# Mutations in a nanobody designed against a Mycoplasmatota HMA domain-containing protein

The target is an HMA domain-containing protein from Mycoplasmatota: MATLIYRIGDIHCIGCINRITLALKSAGAINVDINFSTHIAKVLTEEEKPNSSMYLEAIVQTGYQVEYLTTIEEE

The starting nanobody, numbered sequentially along its chain, is: QLQLVESGGGLVQAGGSMRLSCAASGFSTNAPMGWHRQAPGKQRELVAKIWLEYTYYDDSVKGRFTISRDNTKNTVYLQMNSLKVEDTAVYYCAANAQLGDSVERYWGQGTQVTVSS

The two are predicted to dock like this:
């Protein structure tokens, strides 16, 4: 498993966080933690070496700007 | 009703090839889909995943397995080449779907792949 870290733009409400969380879980995320104040999303993936562009696209399709920051791999 | 049905498994000699199919009913053709496998006494593990143009492969199958999708049939395939005895497992198709305010994972019944030396 690995954790992808993103910064998400323009979050203004809890409903926005829920919609992004559901999109990421639909793409296969095991767990999603999005901090409302910092806009940092931590995405725990089932892949050991996840494709950050795939999960980034899942967020983009919700209508939000997003930046990939880093990956924390667990071996 | 959401349903995943695998087919194509069986017995094959090491070095051989096999193609698995997963027919998806009720899922969006844009839904991410994947193949997992479970060997006896082991946990189920992700083998390959496909969404749009993105693919993922576990390192143990990279270069030997190819996942593909036919959206006109809403069917996902796993082409398995250069098969090894350690590839022996039940192979499951998986997809997620939103159900109300939650996301639920759906599994097919599984198809047995047995690789003999």
């Amino acid at each position: 498993m690995a954790t992808l870290i993103y910064r998400i733009g323009d979050i203004h409400c809890i409903g926005c966080i829920n919609r992004i969380t559901l999109a990421l879980k639909s793409a296969g995320a095991i767990n999603v933690d999005i901090n409302f104040s910092t806009h940092i999303a931590k995405v725990l993936t089932e892949e050991e070496k996840p494709n950050s562009s795939m999960y980034l696209e899942a967020i983009v399709q919700t209508g939000y700007q997003v930046e990939y920051l880093t990956t924390i791999e667990e071996e | 009703q959401l349903q995943l049905v695998e087919s194509g498994g069986g017995l094959v000699q090491a070095g051989g090839s096999m193609r698995l199919s997963c027919a998806a009913s009720g899922f969006s053709t844009n839904a991410p889909m994947g193949w997992h496998r479970q060997a006896p006494g082991k946990q189920r593990e992700l083998v390959a995943k496909i969404w749009l143009e993105y693919t993922y492969y576990d390192d143990s199958v990279k270069g030997r397995f190819t996942i593909s999708r036919d959206n006109t049939k809403n069917t996902v395939y796993l082409q398995m080449n250069s098969l090894k005895v350690e590839d022996t497992a039940v192979y499951y198709c998986a997809a997620n779907a939103q159900l109300g305010d939650s996301v639920e994972r759906y599994w097919g019944q599984g198809t047995q792949v047995t690789v003999s030396s």

All structures and binding effects described here are computed predictions rather than measurements.

## V103D

The V103D variant is a far poorer predicted binder than the starting nanobody, which remains the working design. In CDR3, Val103 rests against target Leu22 and Lys25, whereas aspartate only grazes Lys25. CDR2 contacts also rearrange, with binder Lys49 losing its hydrogen bond to the backbone of target Ala27. This helical patch probably suits a nonpolar side chain better than a carboxylate, despite the nearby lysine.

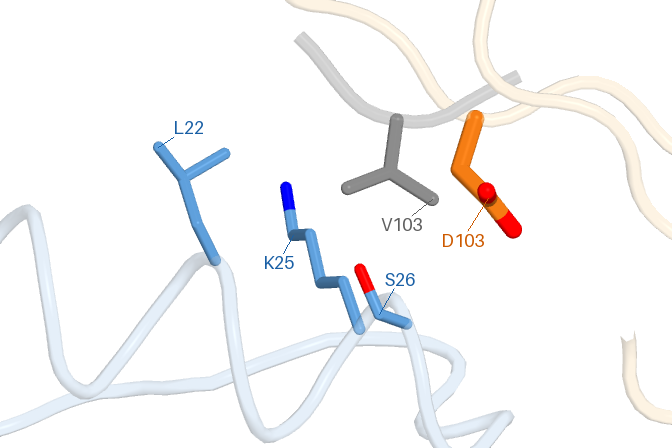
V103D beside target Leu22, Lys25 and Ser26, with the old side chain gray, the new one orange and target residues blue. The close-ups each come from a single predicted structure, whose polar contacts are dashed; some don't hold up in repeat predictions, and the text doesn't count them.

## W51Y

W51Y improves predicted binding and enters the working design. In CDR2, Trp51 lies against target Met54, Glu57, Ala58 and Gln61, and tyrosine keeps all of these except Gln61. No new contact explains the gain, although the smaller ring may fit more easily against this helix.

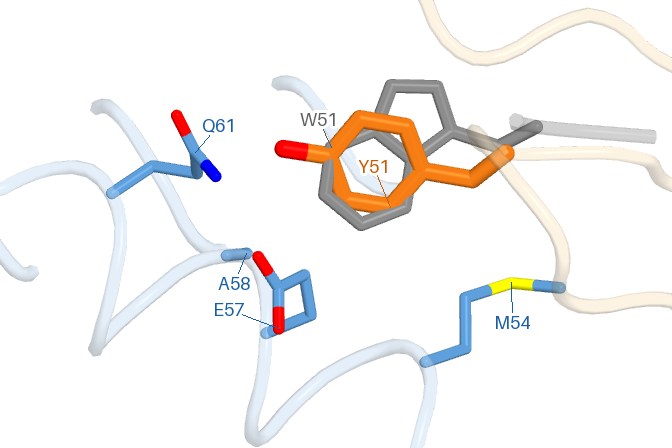
W51Y with target Met54, Glu57, Ala58 and Gln61.

## L52F

Predicted affinity increases with L52F, and the mutation is carried forward. Leu52 in CDR2 contacts target Glu57, while phenylalanine also reaches Gln61, one helical turn away. The broad ring plausibly covers more of the nonpolar stems of these side chains. A close approach between the like charges of binder Asp58 and target Glu48 also disappears.

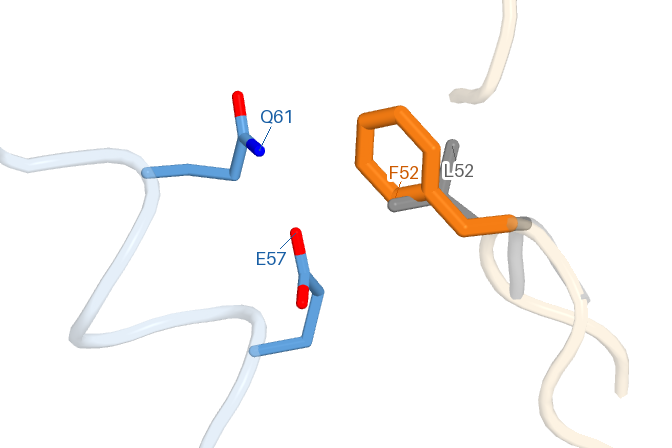
L52F with target Glu57 and Gln61.

## K49N

K49N sharply reduces predicted binding and is not kept. Binder Lys49, in CDR2, forms salt bridges with target Glu46 and Glu47, hydrogen-bonds to Tyr55 and the Ala27 backbone, and touches Met54. The variant cannot be placed reliably on the target, so its contacts are unknown. Asparagine presumably lacks the reach and positive charge needed beside this acidic loop.

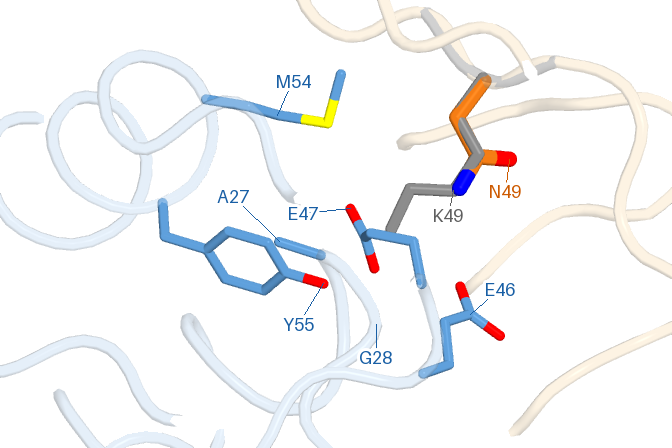
K49N overlaid on the working design's pose, with target Ala27, Glu46, Glu47, Met54 and Tyr55.

## P32A

With P32A, predicted binding is essentially unchanged, and proline stays. Pro32 in CDR1 sits against target Ser26 and Ala27. Alanine keeps the Ala27 contact and forms a backbone-to-backbone hydrogen bond with Ser26, but binder Lys49 loses its salt bridge to target Glu46. These changes may offset each other.

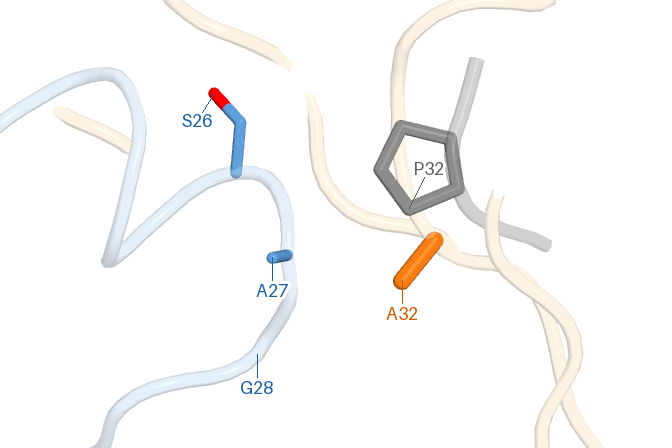
P32A with target Ser26, Ala27 and Gly28.

## S102T

S102T has little effect on predicted affinity and is not adopted. Serine and threonine at this CDR3 position both merely brush target Leu22, so the added methyl group appears to have little to engage.

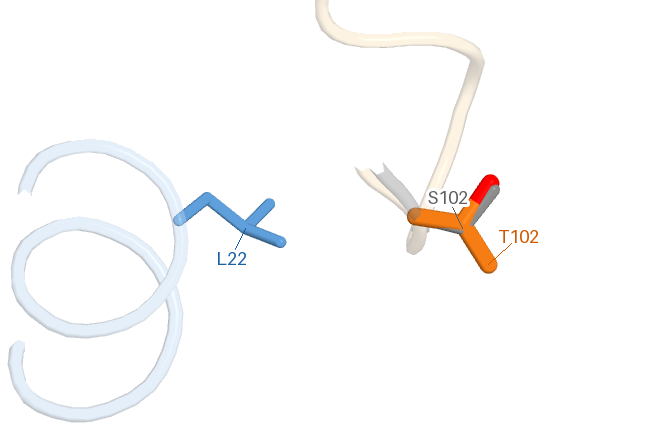
S102T near target Leu22.

## D101N

The D101N variant is a comparable predicted binder, and the working design keeps aspartate. Asp101 in CDR3 makes only marginal contact with target Leu22, while the neutral amide hydrogen-bonds to target Asn18. Such a bond may gain little over the bonds to water that it replaces.

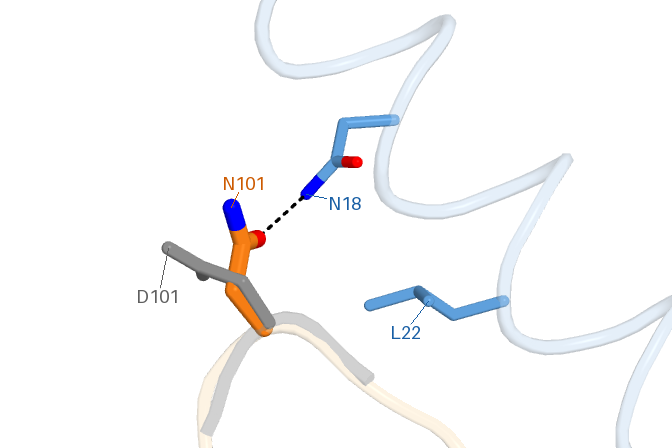
D101N with target Asn18 and Leu22.

## K49I+F52P

Predicted affinity decreases steeply with K49I+F52P, and neither mutation is kept. Binder Ile49 touches target Glu47 but offers none of lysine's salt bridges or hydrogen bonds. Pro52 gives up phenylalanine's contacts with target Glu57 and Gln61, and neighboring Tyr51 loses target Glu57 and Ala58. New hydrogen bonds from binder His36 and Tyr51 to the acidic loop evidently do not compensate. The loss cannot be apportioned between the mutations.

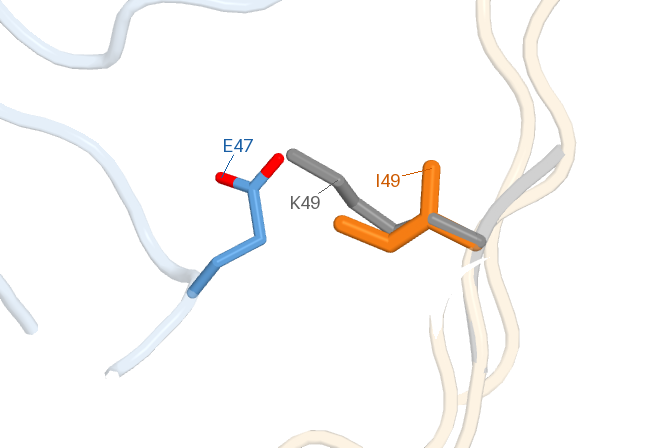
K49I near target Glu47, with the earlier binder overlaid on the variant's pose.

## Y56F

Y56F leaves predicted binding about the same and is not retained. Either ring at this CDR2 position lies against target Glu47 and target Lys49, suggesting that the hydroxyl is dispensable. Binder Asn96 loses its hydrogen bond to the backbone of target Lys25 at no evident cost.

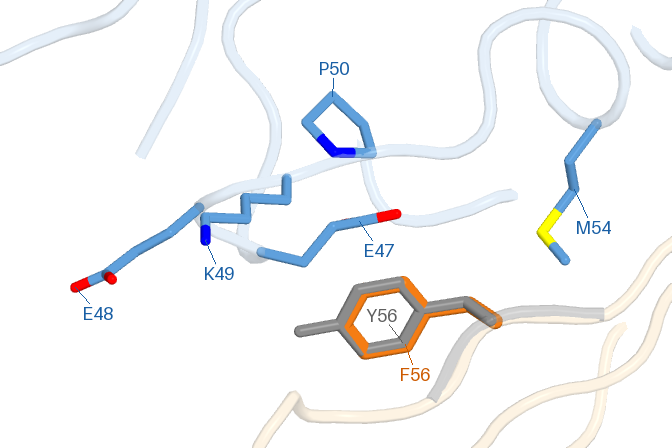
Y56F with target Glu47, Glu48, Lys49, Pro50 and Met54.

## Y51N+Y54Q

Predicted affinity holds steady with Y51N+Y54Q, and both CDR2 tyrosines stay. Asn51 keeps the contact with target Met54 but no longer reaches Glu57 or Ala58. Binder Gln54 preserves tyrosine's packing against target Ser53, Met54 and Glu57, and adds a hydrogen bond to target Asn51. The mutations may each be neutral, or their effects may cancel.

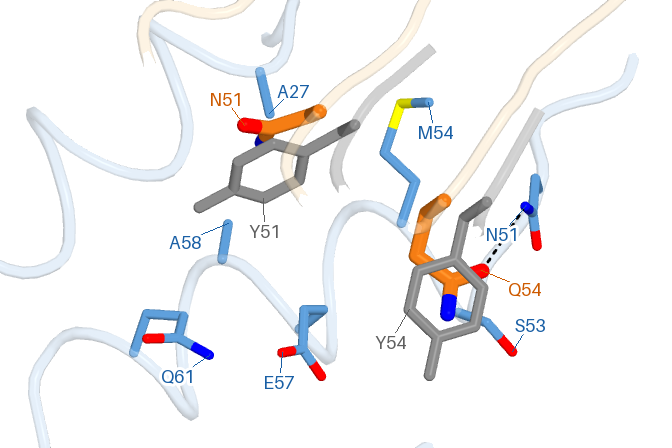
Y51N+Y54Q with target Asn51, Ser53, Met54, Glu57 and Ala58.

## F52N

F52N gives a poorer predicted binder and is discarded. Where Phe52 spans target Glu57 and Gln61, asparagine only skims Glu57, and binder Asn96 loses a hydrogen bond to the backbone of target Ser26. Together with the leucine comparison, this suggests that a broad aromatic surface suits the site, even though the target residues are polar.

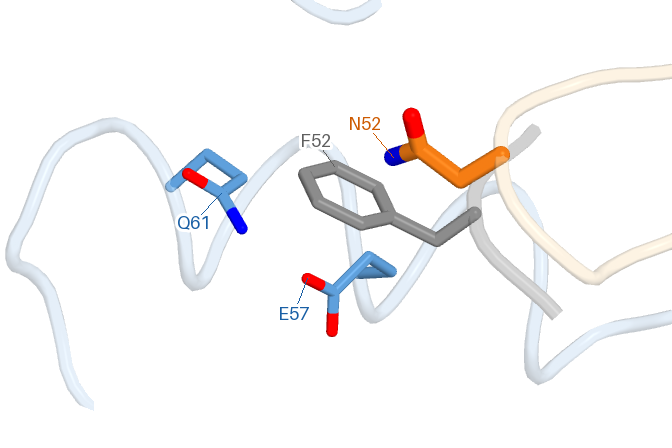
F52N with target Glu57 and Gln61.

## Y54H+Q98L

Predicted binding is effectively unchanged by Y54H+Q98L, so the pair is not carried forward. His54 keeps tyrosine's contacts with target Ser53, Met54 and Glu57 and adds a hydrogen bond to Glu57. In CDR3, Leu98 meets target Leu22 as glutamine does. Binder Glu53 now lies near target Glu57, and their repulsion may counter the new bond.

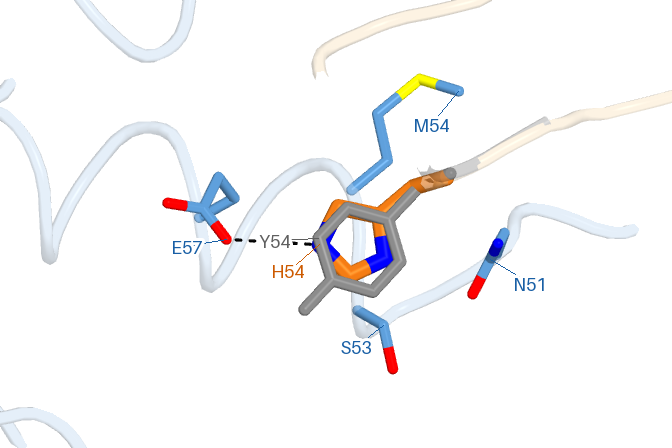
Y54H with target Asn51, Ser53, Met54 and Glu57.

## Y51V

The Y51V variant is neither a better nor a poorer predicted binder, and Tyr51 remains. Valine keeps target Met54 and trades Glu57 and Ala58 for Ala27, while binder Phe52 takes over the Ala58 contact. An aromatic ring therefore seems unnecessary at position 51.

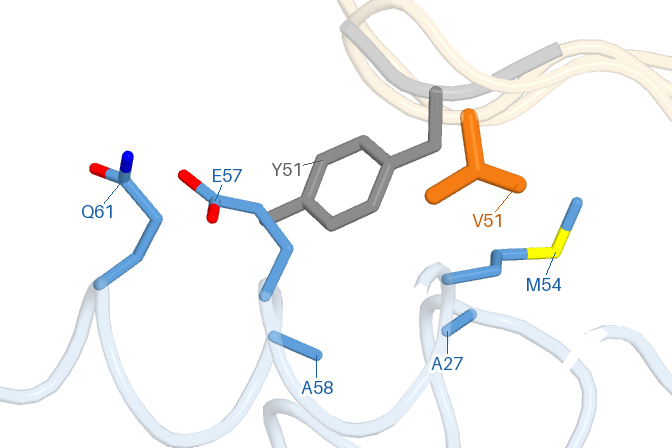
Y51V with target Ala27, Met54, Glu57, Ala58 and Gln61.

## Y56L

Y56L makes no appreciable difference to predicted affinity and is set aside. Leucine still touches target Glu47 but not target Lys49, and the binder's framework Leu46 loses contact with target Glu46 and Glu47. This packing along the loop appears to contribute little.

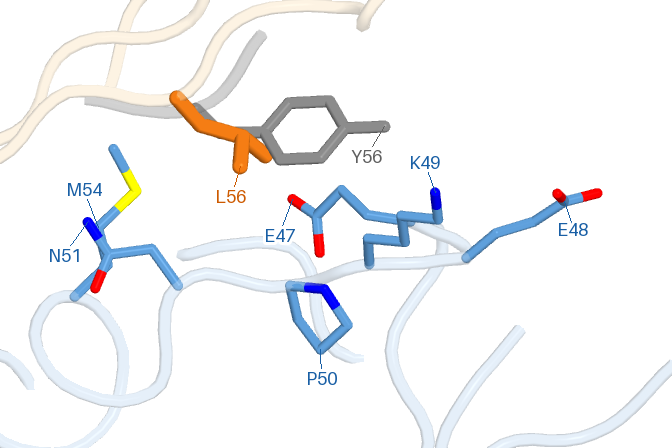
Y56L with target Glu47, Glu48, Lys49, Pro50, Asn51 and Met54.

## G100A

Predicted binding stays level with G100A, and glycine is retained. Either residue at this CDR3 position makes only glancing contact with target Leu22, consistent with a site at the edge of the interface.

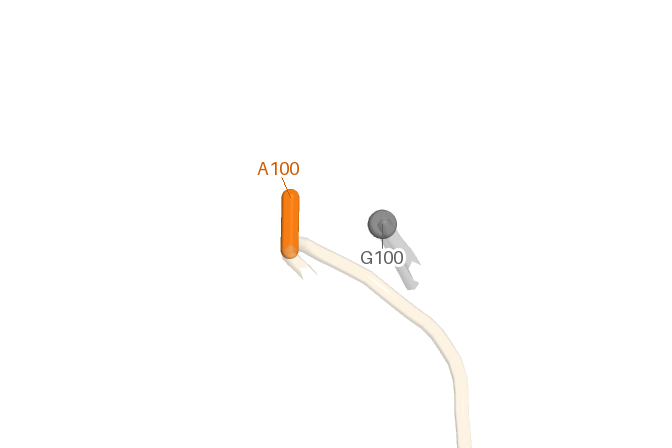
G100A, with no target residue close enough to be drawn.

## F52V+S102K

Predicted affinity decreases with F52V+S102K, and the working design is left as it is. Val52 loses target Gln61 and scarcely reaches Glu57, while Lys102, like serine, only brushes target Leu22. Loss of the ring is the likelier cause given F52N, although this variant does not separate the mutations.

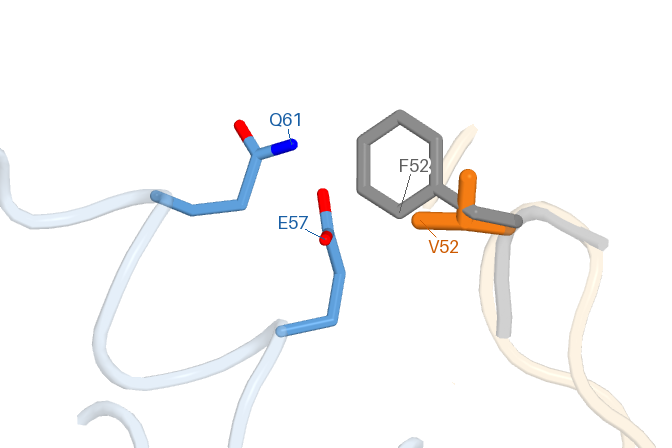
F52V with target Glu57 and Gln61.

## P32G+Y54H

P32G+Y54H yields a better predicted binder, and both mutations join the working design. Gly32 replaces proline's packing against target Ser26 and Ala27 with a backbone-to-backbone hydrogen bond to Ser26. His54 retains tyrosine's helix contacts and hydrogen-bonds to target Glu57.

Elsewhere, framework His36 gains a hydrogen bond to target Glu46. Binder Lys49 switches its hydrogen bond from the backbone of target Ala27 to that of Gly28 and settles against Glu47. In CDR3, Asn96 and Gln98 lose contacts with target Lys25 and Leu22, respectively.

The Ser26 and Glu57 bonds also appear with P32A and Y54H+Q98L, respectively, without a predicted gain. The benefit may thus come from their combination or from the adjustments at the acidic loop, and neither mutation can be credited alone.

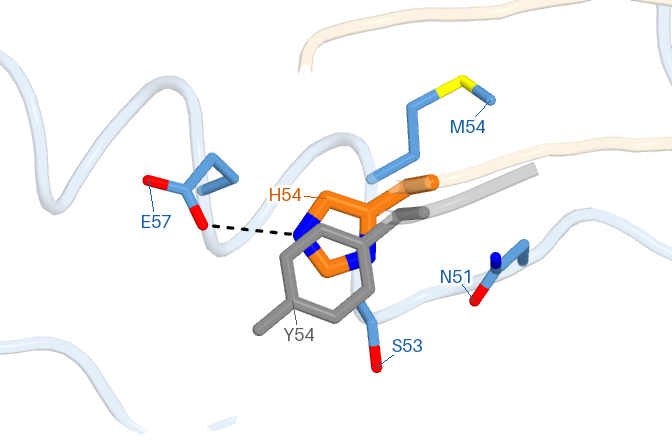
Y54H with target Asn51, Ser53, Met54 and Glu57.

## Y51W

Predicted binding is greatly reduced by Y51W, which is not kept. Tyr51 nestles against target Ala27, Met54, Glu57 and Ala58, whereas tryptophan finds no stable contact and the nanobody shifts on the target. Binder Lys49 loses its links to target Gly28 and Glu46, and Phe52 leaves target Glu57. Tryptophan does contact the helix in the starting nanobody, so the intervening mutations may leave less room for its bulk.

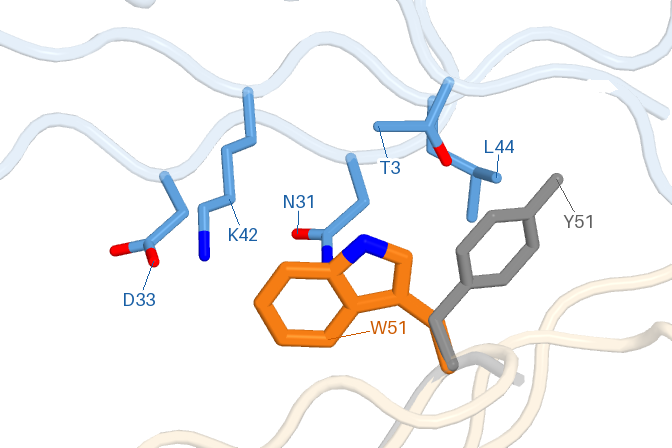
Y51W with target Thr3, Asn31, Asp33, Lys42 and Leu44, the earlier binder overlaid on the variant's pose.

## W51Y+L52F+P32G+Y54H

The best design overall combines these mutations and is a far better predicted binder than the starting nanobody, with a confidently modelled interface.

Its sequence is: QLQLVESGGGLVQAGGSMRLSCAASGFSTNAGMGWHRQAPGKQRELVAKIYFEHTYYDDSVKGRFTISRDNTKNTVYLQMNSLKVEDTAVYYCAANAQLGDSVERYWGQGTQVTVSS

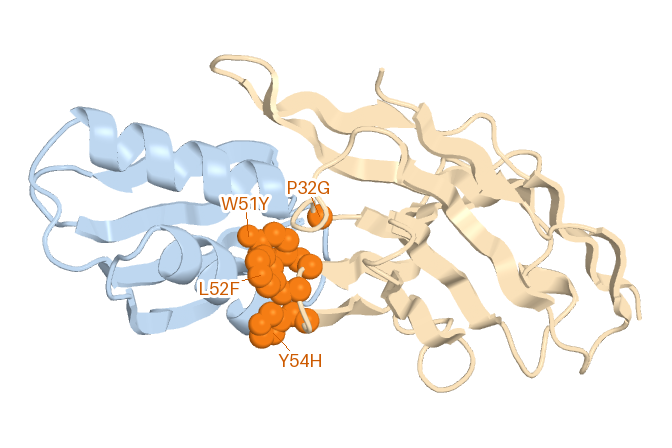
The final complex, with the target pale blue, the binder pale orange and side chains that differ from the start as orange spheres.

## What the predictions favor

The predictions favor a long, positively charged side chain at binder position 49, where lysine pairs with target Glu46 and Glu47. Binder His36 and Arg105 also engage Glu46, but neither is tested by mutation. Valine at binder position 103 supplies nonpolar contact with target Leu22 and Lys25.

Along the target helix from Ser53 to Gln61, the preference is for phenylalanine at binder position 52 and a residue smaller than tryptophan at 51, where tyrosine and valine perform alike. Binder Gly32 and His54 are favored as a pair, hydrogen-bonding to target Ser26 and Glu57. Binder positions 56 and 100 to 102 tolerate the single mutations tried, without predicted gain.

The predictions argue against removing the charge and reach of binder Lys49, replacing Phe52 with a smaller side chain, or placing tryptophan at 51 or aspartate at 103.